The target was a YwqK family antitoxin from a toxin-antitoxin system of a Saprospiraceae bacterium.

Target sequence: MTFHSKYSTPIYLAIICLSCLFFCKNNPKEELKYYGTGAISKRTQLINNKKEGEMIDYYADGKIRSVRLFENDFQTGKSTFYYPQGSVEEVQYFEKDKQNGGDTSFYENGKIKLIVEYKDGLKNGYVRKFDSTGTQYFFAKYDMENLVEVNGMTLQK

Starting minibinder sequence: MEYEIEVYKVIDKPGTKLVVVKDDDGDLVLVLRINSNGEVEVLFNAEFDDEEELEYYIEIVKEL

Here is the predicted structure of the unmutated complex.
């Protein structure tokens, strides 16, 4: 049941009331997990007992290890993983629990190490490998998990 | 860890073979090109740091 904004209550009070109804109806909460030391190891946002929003994993020293996004219990959007020293280790993209888009891994120096293209959870497009100086030294092409090209050479089984 | 080995012909390079080694996730861990004269070139090696282990696999692959 939706509330109409034509009620005579002040806009400030209407905004506050809608916020209260939203929180009560949707049952938002955070789920926390811990290391044996008592430090937080995982923080998960939930609405109605389903993952909704960020799920953050931590290293034992409190630095972020990963951030994943969820919508209605499905992993979605950008997922980021970090090295213990804080630089980005990997970035992935999801759509309804399936990788869809790029998956980019990095060296600790910040240069790209590996790029993999996905469609509907399958390798589709290029896989590219780089050395730590930024030079591409290998590439392959996939057609829905089928390897079809390596370093410009078209393959035939 | 088990590896899957696949052998490919290369279109437009008669006598050339590509040997692809995959891990359990389907990721490439070793890629070798065997030229028509039998020479082996390592195109990619993500997994085999021990030179003796790598040479062992290369010798096996030459017999394929």
């Amino acid at each position: 049941m939706t509330f109409h904004s034509k009620y005579s209550t002040p806009i400030y009070l209407a905004i506050i009331c809608l916020s209260c109804l939203f929180f009560c109806k949707n049952n938002p909460k955070e789920e926390l997990k811990y290391y044996g030391t008592g430090a937080i190891s995982k923080r998960t946002q939930l609405i109605n007992n389903k993952k909704e929003g960020e799920m953050i994993d931590y290293y034992a020293d409190g630095k972020i290890r990963s951030v994943r996004l969820f919508e209605n219990d499905f992993q979605t959007g950008k997922s980021t993983f970090y090295y213990p020293q804080g630089s980005v280790e990997e970035v992935q993209y999801f759509e309804k629990d399936k990788q869809n888009g790029g998956d980019t891994s990095f060296y600790e120096n910040g240069k790209i190490k590996l790029i993999v293209e996905y469609k509907d959870g399958l390798k589709n497009g290029y896989v590219r490998k780089f050395d730590s100086t930024g030079t591409q030294y290998f590439f392959a092409k996939y057609d829905m998990e089928n390897l079809v090209e390596v370093n410009g050479m078209t393959l035939q089984k | 860890m088990e590896y899957e080995i696949e052998v490919y012909k290369v279109i437009d390079k008669p006598g050339t073979k590509l040997v692809v080694v995959k891990d359990d996730d389907g990721d490439l861990v070793l890629v070798l090109r065997i030229n028509s004269n039998g020479e082996v070139e390592v195109l990619f090696n993500a997994e085999f740091d021990d030179e003796e282990e790598l040479e062992y696999y290369i010798e096996i692959v030459k017999e394929l």

All structures and outcomes here were computed predictions, and none was measured experimentally.

The first variant changed I to V at position 11 of the starting design, which served as the template, the best design so far. The binder's loop residue I11 lay against target T154 and Q156 and shared a backbone hydrogen bond with T154. Predicted target engagement was comparable to the template's, so I11 stayed. Valine kept those contacts, suggesting that isoleucine's extra carbon added little. Elsewhere, binder L18 reached target M153, and binder F44 lost target Y137.

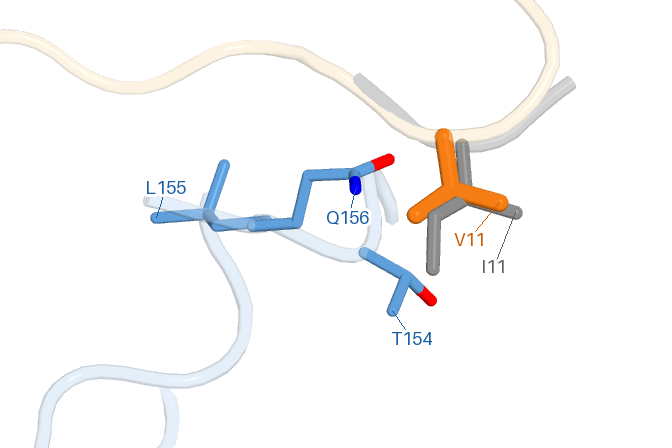
I to V at position 11 beside target T154, L155 and Q156, with the old side chain gray, the new one orange and target residues blue. The close-ups each come from a single predicted structure, whose polar contacts are dashed; the text follows the consensus of the predictions, so the two can differ.

I to L at position 60 altered a residue in the binder's helix that had no consistent contact with the target. In this variant, predicted recognition of the target was essentially unchanged, and the template was kept. Leucine made no lasting contact either, which probably explained the tolerance, although binder L18 again picked up target M153.

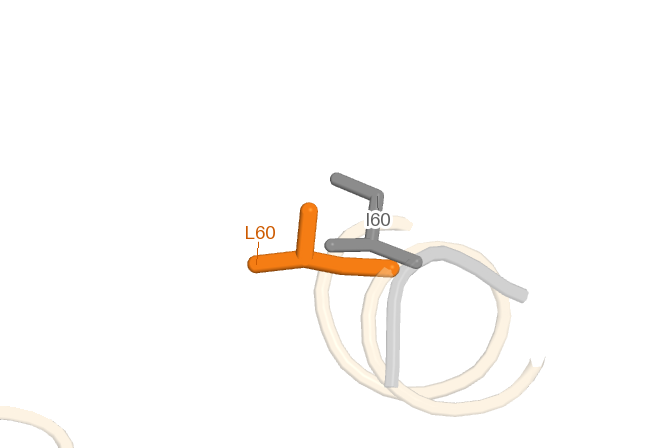
I to L at position 60, with no target residue near enough to be drawn.

The next variant combined Y to T at position 8 with K to S at position 13. On the binder's first strand, Y8 rested against target L147, L155, Q156 and K157, while the loop residue K13 only grazed target M153. Relative to the template, the pair made the predicted interaction far weaker and was dropped. The binder could no longer be placed reliably on the target. Losing the broad tyrosine ring was a plausible cause, but the two substitutions were not separated.

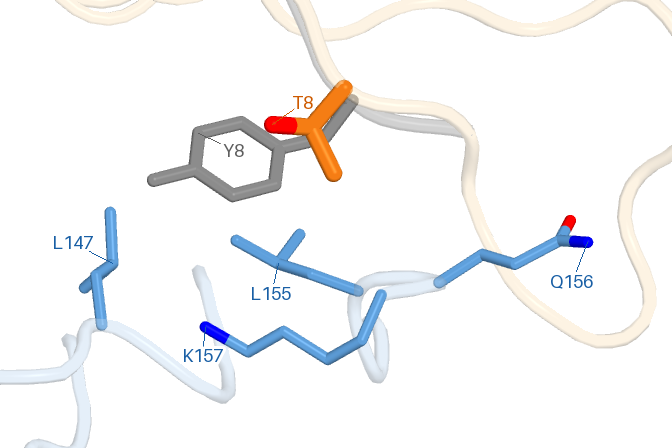
Y to T at position 8, with target L147, L155, Q156 and K157.

L to Y at position 28 replaced a binder loop residue that leaned on target F138. Predicted engagement fell far below the template's, and leucine was retained. No dependable model of the complex emerged. The longer, rigid ring and its hydroxyl may have fitted poorly into this largely hydrophobic patch.

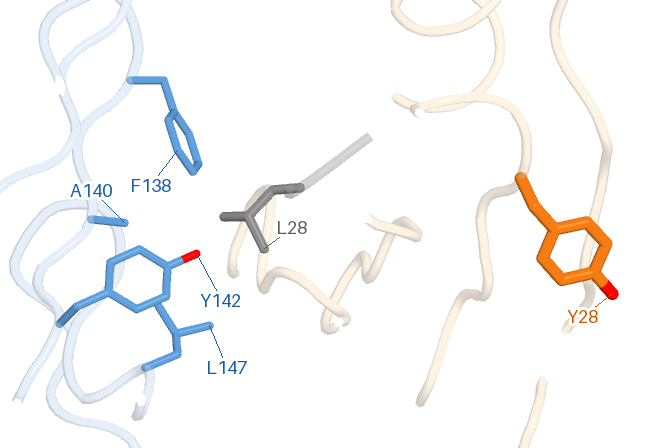
L to Y at position 28, overlaid on the template's pose, with target F138, A140, Y142 and L147.

On the binder's second strand, L to W at position 18 changed a residue nestled against target V150 and L155. Recognition of the target was predicted to be much poorer, and the variant was set aside. Its binding arrangement was uncertain, but tryptophan was probably too bulky for the space leucine had filled.

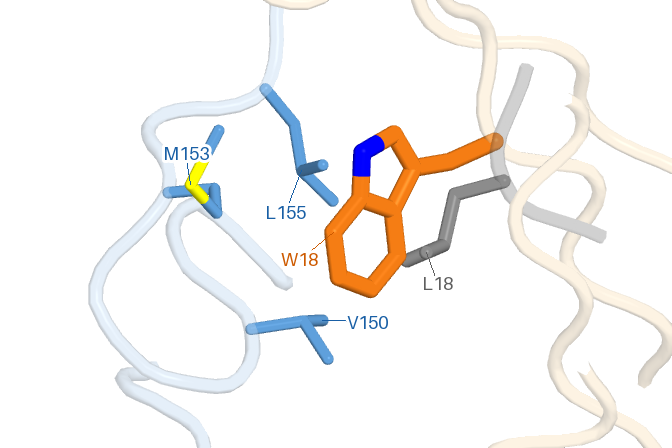
L to W at position 18, with target V150, M153 and L155.

E to L at position 6 was paired with K to R at position 9, both on the first strand. Binder E6 lay along target K157 and formed a salt bridge with it, and binder K9 shared a backbone hydrogen bond with target Q156. Together the substitutions weakened the modelled interaction relative to the template, and neither was kept. R9 preserved the backbone bond, which needs no particular side chain, whereas L6 found no stable partner. The missing salt bridge was a likely contributor, though an effect of arginine could not be excluded.

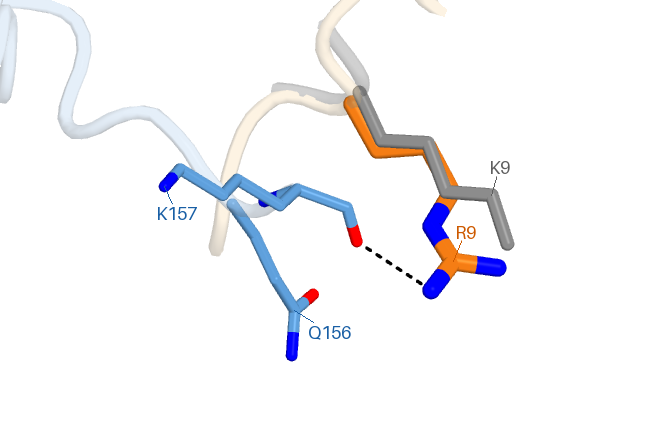
K to R at position 9, with target Q156 and K157.

V to I at position 20 added a carbon to a second-strand binder residue that touched target L147. Computed engagement was reduced compared with the template, so valine stayed. I20 still met L147, but binder Y8 no longer did, while binder L18 gained target M153. The larger side chain may have crowded the tyrosine away from their shared partner.

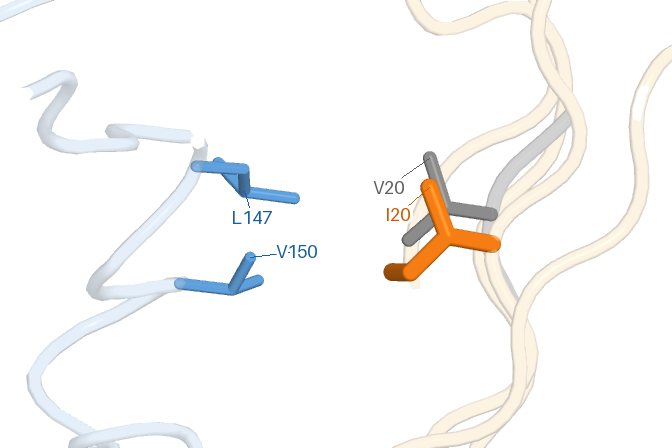
V to I at position 20, with target L147 and V150.

V to N at position 20 exchanged the same valine, next to target L147, for a polar amide. In this variant, predicted recognition was far poorer than in the template, and it was discarded. There was no trustworthy pose to inspect. Asparagine is costly to bury and suits strands less well than valine, so either the interface or the binder's fold might have suffered.

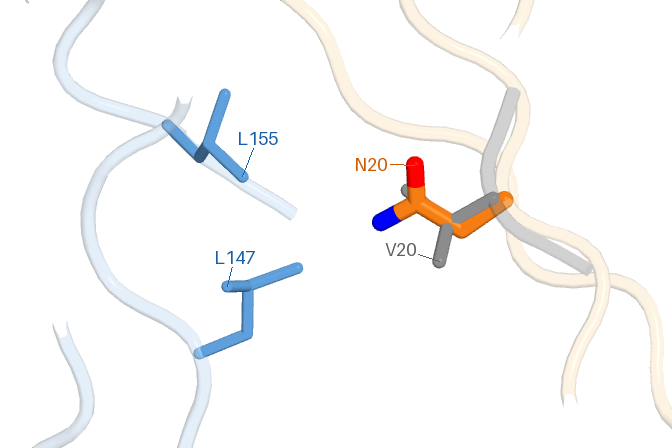
V to N at position 20, with target L147 and L155.

Another first-strand variant carried E to Y at position 6 and V to H at position 10. Binder E6 paired with the charge of target K157, and binder V10 sat against target M153. Relative to the template, the interaction was expected to be much weaker, and both substitutions were left behind. The complex could not be modelled with confidence. A lost charge pair, a polar ring beside methionine, or both could have been responsible.

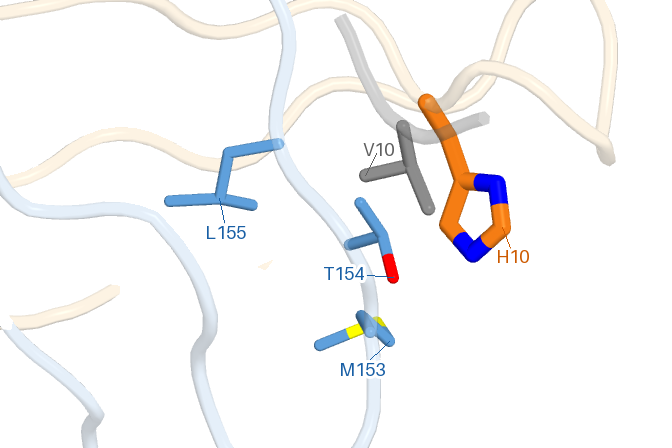
V to H at position 10, superimposed on the template's pose, with target M153, T154 and L155.

E to F at position 6 was then combined with Y to T at position 8. Both original binder residues contacted target K157, and Y8 also covered target L147, L155 and Q156. Predicted engagement dropped sharply, leaving the template in place, and no reliable pose was found. Both variants containing T8 had now fared badly, which pointed toward a need for the tyrosine, although each carried a second substitution.

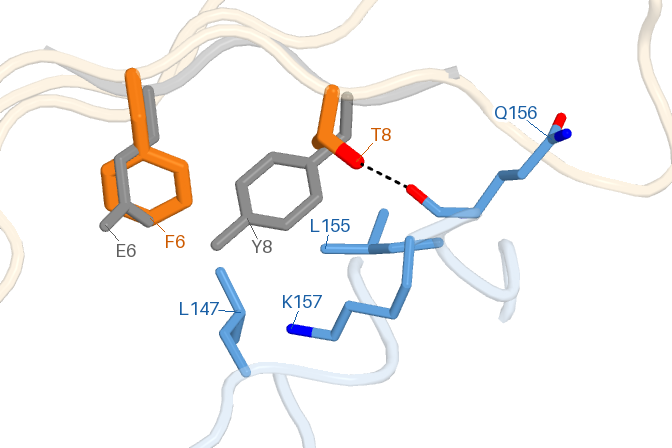
Y to T at position 8 and E to F at position 6, with target L147, L155, Q156 and K157.

A to D at position 46 introduced a negative charge into a binder loop, where alanine had only brushed target K129. In this variant, predicted recognition of the target was better, and it became the template. D46 formed a salt bridge with K129 and lay against target Y137, hydrogen bonding to it as well. Binder L28 also gained contact with target L147. The improvement probably came from giving the target's lysine and tyrosine a carboxylate that could serve both.

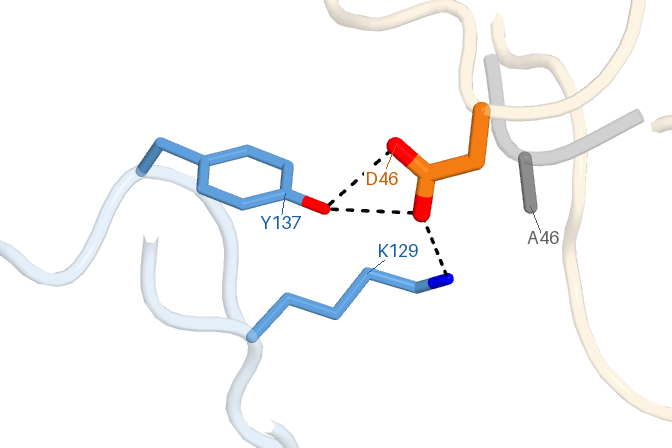
A to D at position 46, with target K129 and Y137.

On the D46 template, L to F at position 28 was joined by V to S at position 31. Binder L28 touched target F138 and L147 and hydrogen bonded through its backbone to target K129, while V31, on the binder's third strand, also met F138. The pair made the predicted interaction weaker and was not adopted. F28 kept leucine's contacts and added target V127, A140 and Y142, but S31 only skimmed target F138 and V150. Binder Y8 lost target K157, and binder D27 lost its salt bridge to target K123. Thinner packing at position 31 or a shift caused by the ring may have outweighed the added contacts.

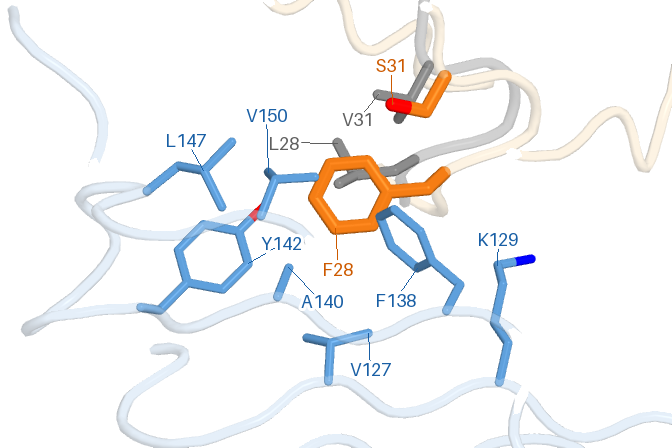
L to F at position 28 and V to S at position 31, with target V127, K129, F138, A140, Y142, L147 and V150.

K to F at position 9 came with K to F at position 13. Binder K9 was bonded backbone to backbone with target Q156, and binder K13 had marginal contact with target M153. Modelled engagement was lower than the template's, so both lysines remained. F9 kept the backbone bond, F13 still hardly reached M153, and binder L28 lost target L147. The rings apparently added hydrophobic surface without finding anything new to pack against.

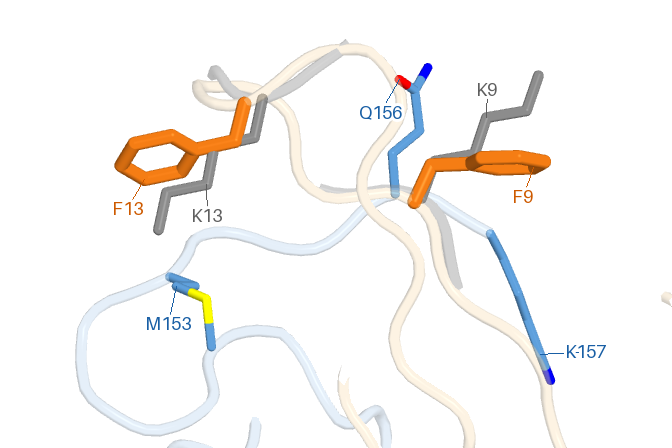
K to F at positions 9 and 13, with target M153, Q156 and K157.

I to V at position 11 recurred on the D46 template, where binder I11 contacted target T154, L155 and Q156. Predicted recognition was intact but no better, and isoleucine was kept. V11 held its packing and backbone bond with T154 while letting go of the others, suggesting that the backbone pairing mattered more here than side-chain reach.

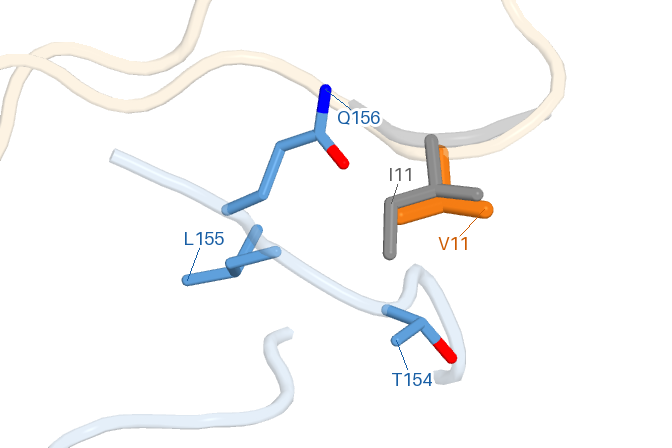
I to V at position 11, with target T154, L155 and Q156.

The next variant had L to R at position 28 and R to D at position 33. Binder L28 lay on target F138 and L147, with its backbone bonded to target K129, and R33 on the binder's third strand just reached target M153. Relative to the template, the computed interaction was far weaker, and the variant was rejected. No convincing pose was obtained. Both substitutions placed charged groups by hydrophobic target residues, a plausible penalty that could not be assigned to either alone.

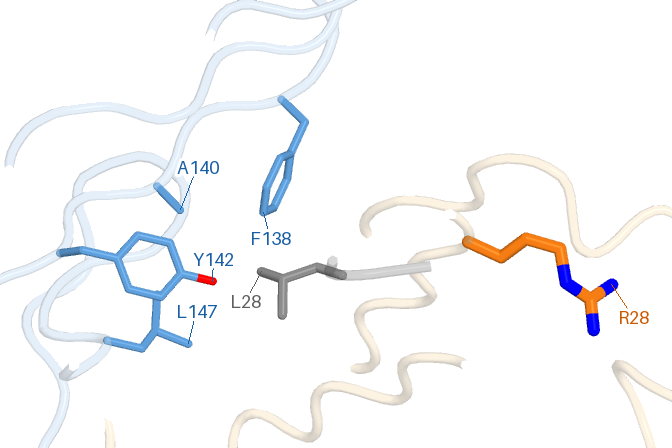
L to R at position 28, overlaid on the template's pose, with target F138, A140, Y142 and L147.

L to F at position 18 was tried with L to Y at position 43. Binder L18 contacted target V150, M153 and L155, while L43, on the binder's fourth strand, lightly touched target V150, N151 and M153. Predicted engagement was reduced, and the template stood. F18 kept the same partners, Y43 settled against target F138, V150, N151 and M153, and binder K13 gained M153. However, binder L28 lost target L147 and its backbone bond to target K129, and binder D46 lost its hydrogen bond to target Y137. The added bulk may have eased those loops away from the target.

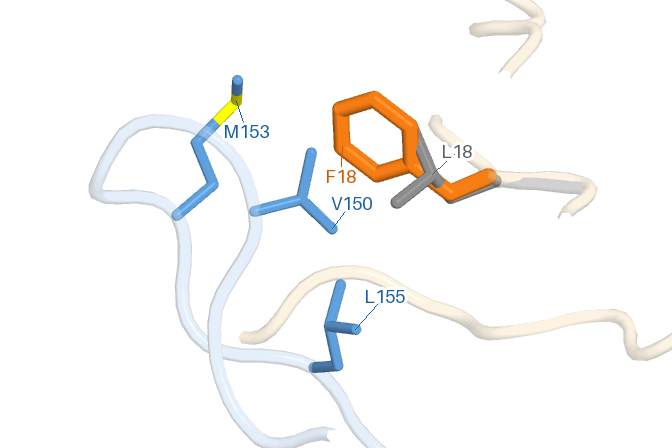
L to F at position 18, with target V150, M153 and L155.

Y to N at position 8 replaced the binder ring that spanned target L147, L155 and K157 in this template. In this variant, recognition was predicted to be poorer, and tyrosine was retained. N8 reached only L155. As a lone substitution, it supported the inference that this position needed a large side chain to cover the target's surface.

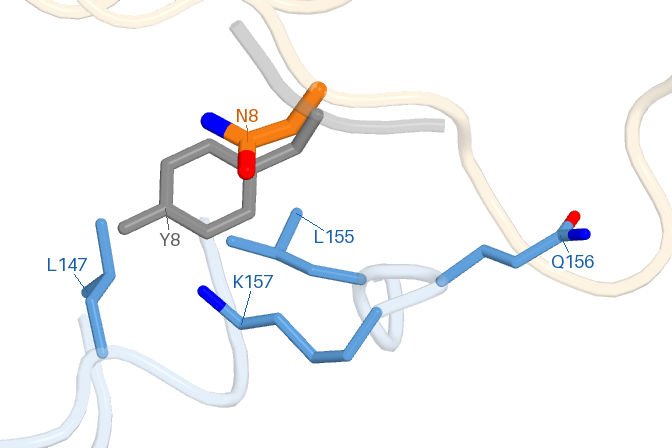
Y to N at position 8, with target L147, L155, Q156 and K157.

E to M at position 6 was combined with V to R at position 10. Binder E6 had only slight contact with target K157 in this template, and binder V10 rested on target M153. The substitutions made the predicted interaction much weaker and were dropped. The binder's placement was unresolved. As with histidine, a larger polar residue at position 10 may have been a poor match for methionine, but both of those variants also removed E6.

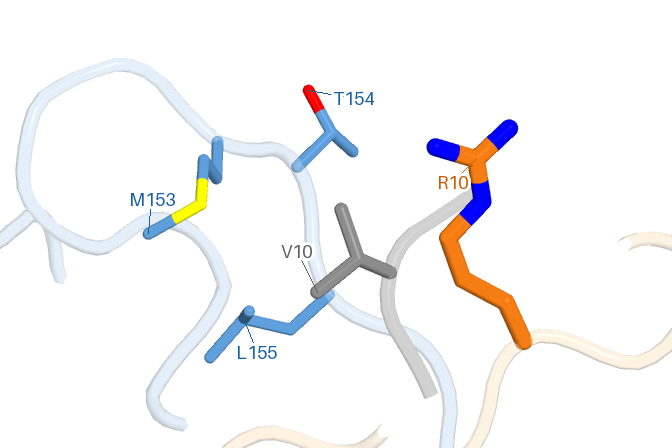
V to R at position 10, superimposed on the template's pose, with target M153, T154 and L155.

R to F at position 33 was paired with F to L at position 44. Binder R33 scarcely met target M153, and F44, on the binder's fourth strand, lay against target K129, Y137 and F138. Predicted engagement improved, and this variant became the template. F33 packed against M153, as did binder K13, while L44 kept phenylalanine's partners. Binder V20 lost target L147, and binder G26 lost its backbone hydrogen bond to target K123. Better hydrophobic cover for the methionine was a likely reason for the gain, although neither substitution was tested alone.

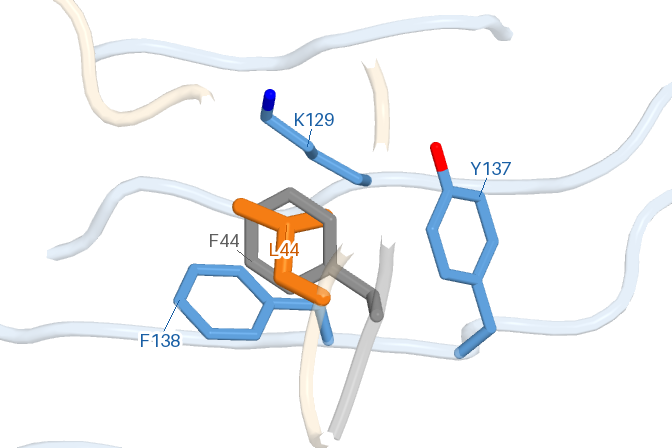
F to L at position 44, with target K129, Y137 and F138.

That variant was the best design overall, carrying A to D at position 46, R to F at position 33 and F to L at position 44. It was predicted to engage the target far better than the starting design, and its interface was modelled with confidence.

Final sequence: MEYEIEVYKVIDKPGTKLVVVKDDDGDLVLVLFINSNGEVEVLLNDEFDDEEELEYYIEIVKEL

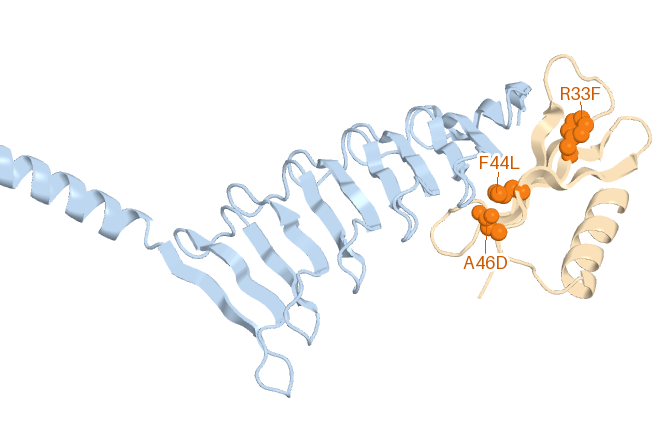
The whole final complex, with the target pale blue, the binder pale orange and the side chains that differ from the start as orange spheres.

The predictions favored a binder that paired its backbone at positions 9 and 11 with target Q156 and T154, then covered the neighboring hydrophobic surface with closely fitting side chains. That meant a large ring at binder position 8 over target L147, L155 and K157, leucine at 18 against target V150 and L155, and leucine at 28 against target F138 and L147. Valine was preferred at binder position 20, while position 11 accepted valine or isoleucine. Evidence from paired substitutions was less direct, but supported binder V10 and F33 around target M153, and binder V31 and L44 on target F138.

Around this surface, the predictions favored acidic residues facing the target's lysines. The clearest case was binder D46 with target K129 and Y137, and the final model also paired binder E6 with target K157 and binder D27 with target K123. They disfavored bulky rings at binder positions 18 and 28, small polar residues at 8, and a larger or polar residue at 20. Variants that removed E6, put polar or charged residues at 10, 28 or 31, or made both 9 and 13 aromatic were also predicted to bind less well, though those substitutions came in combinations.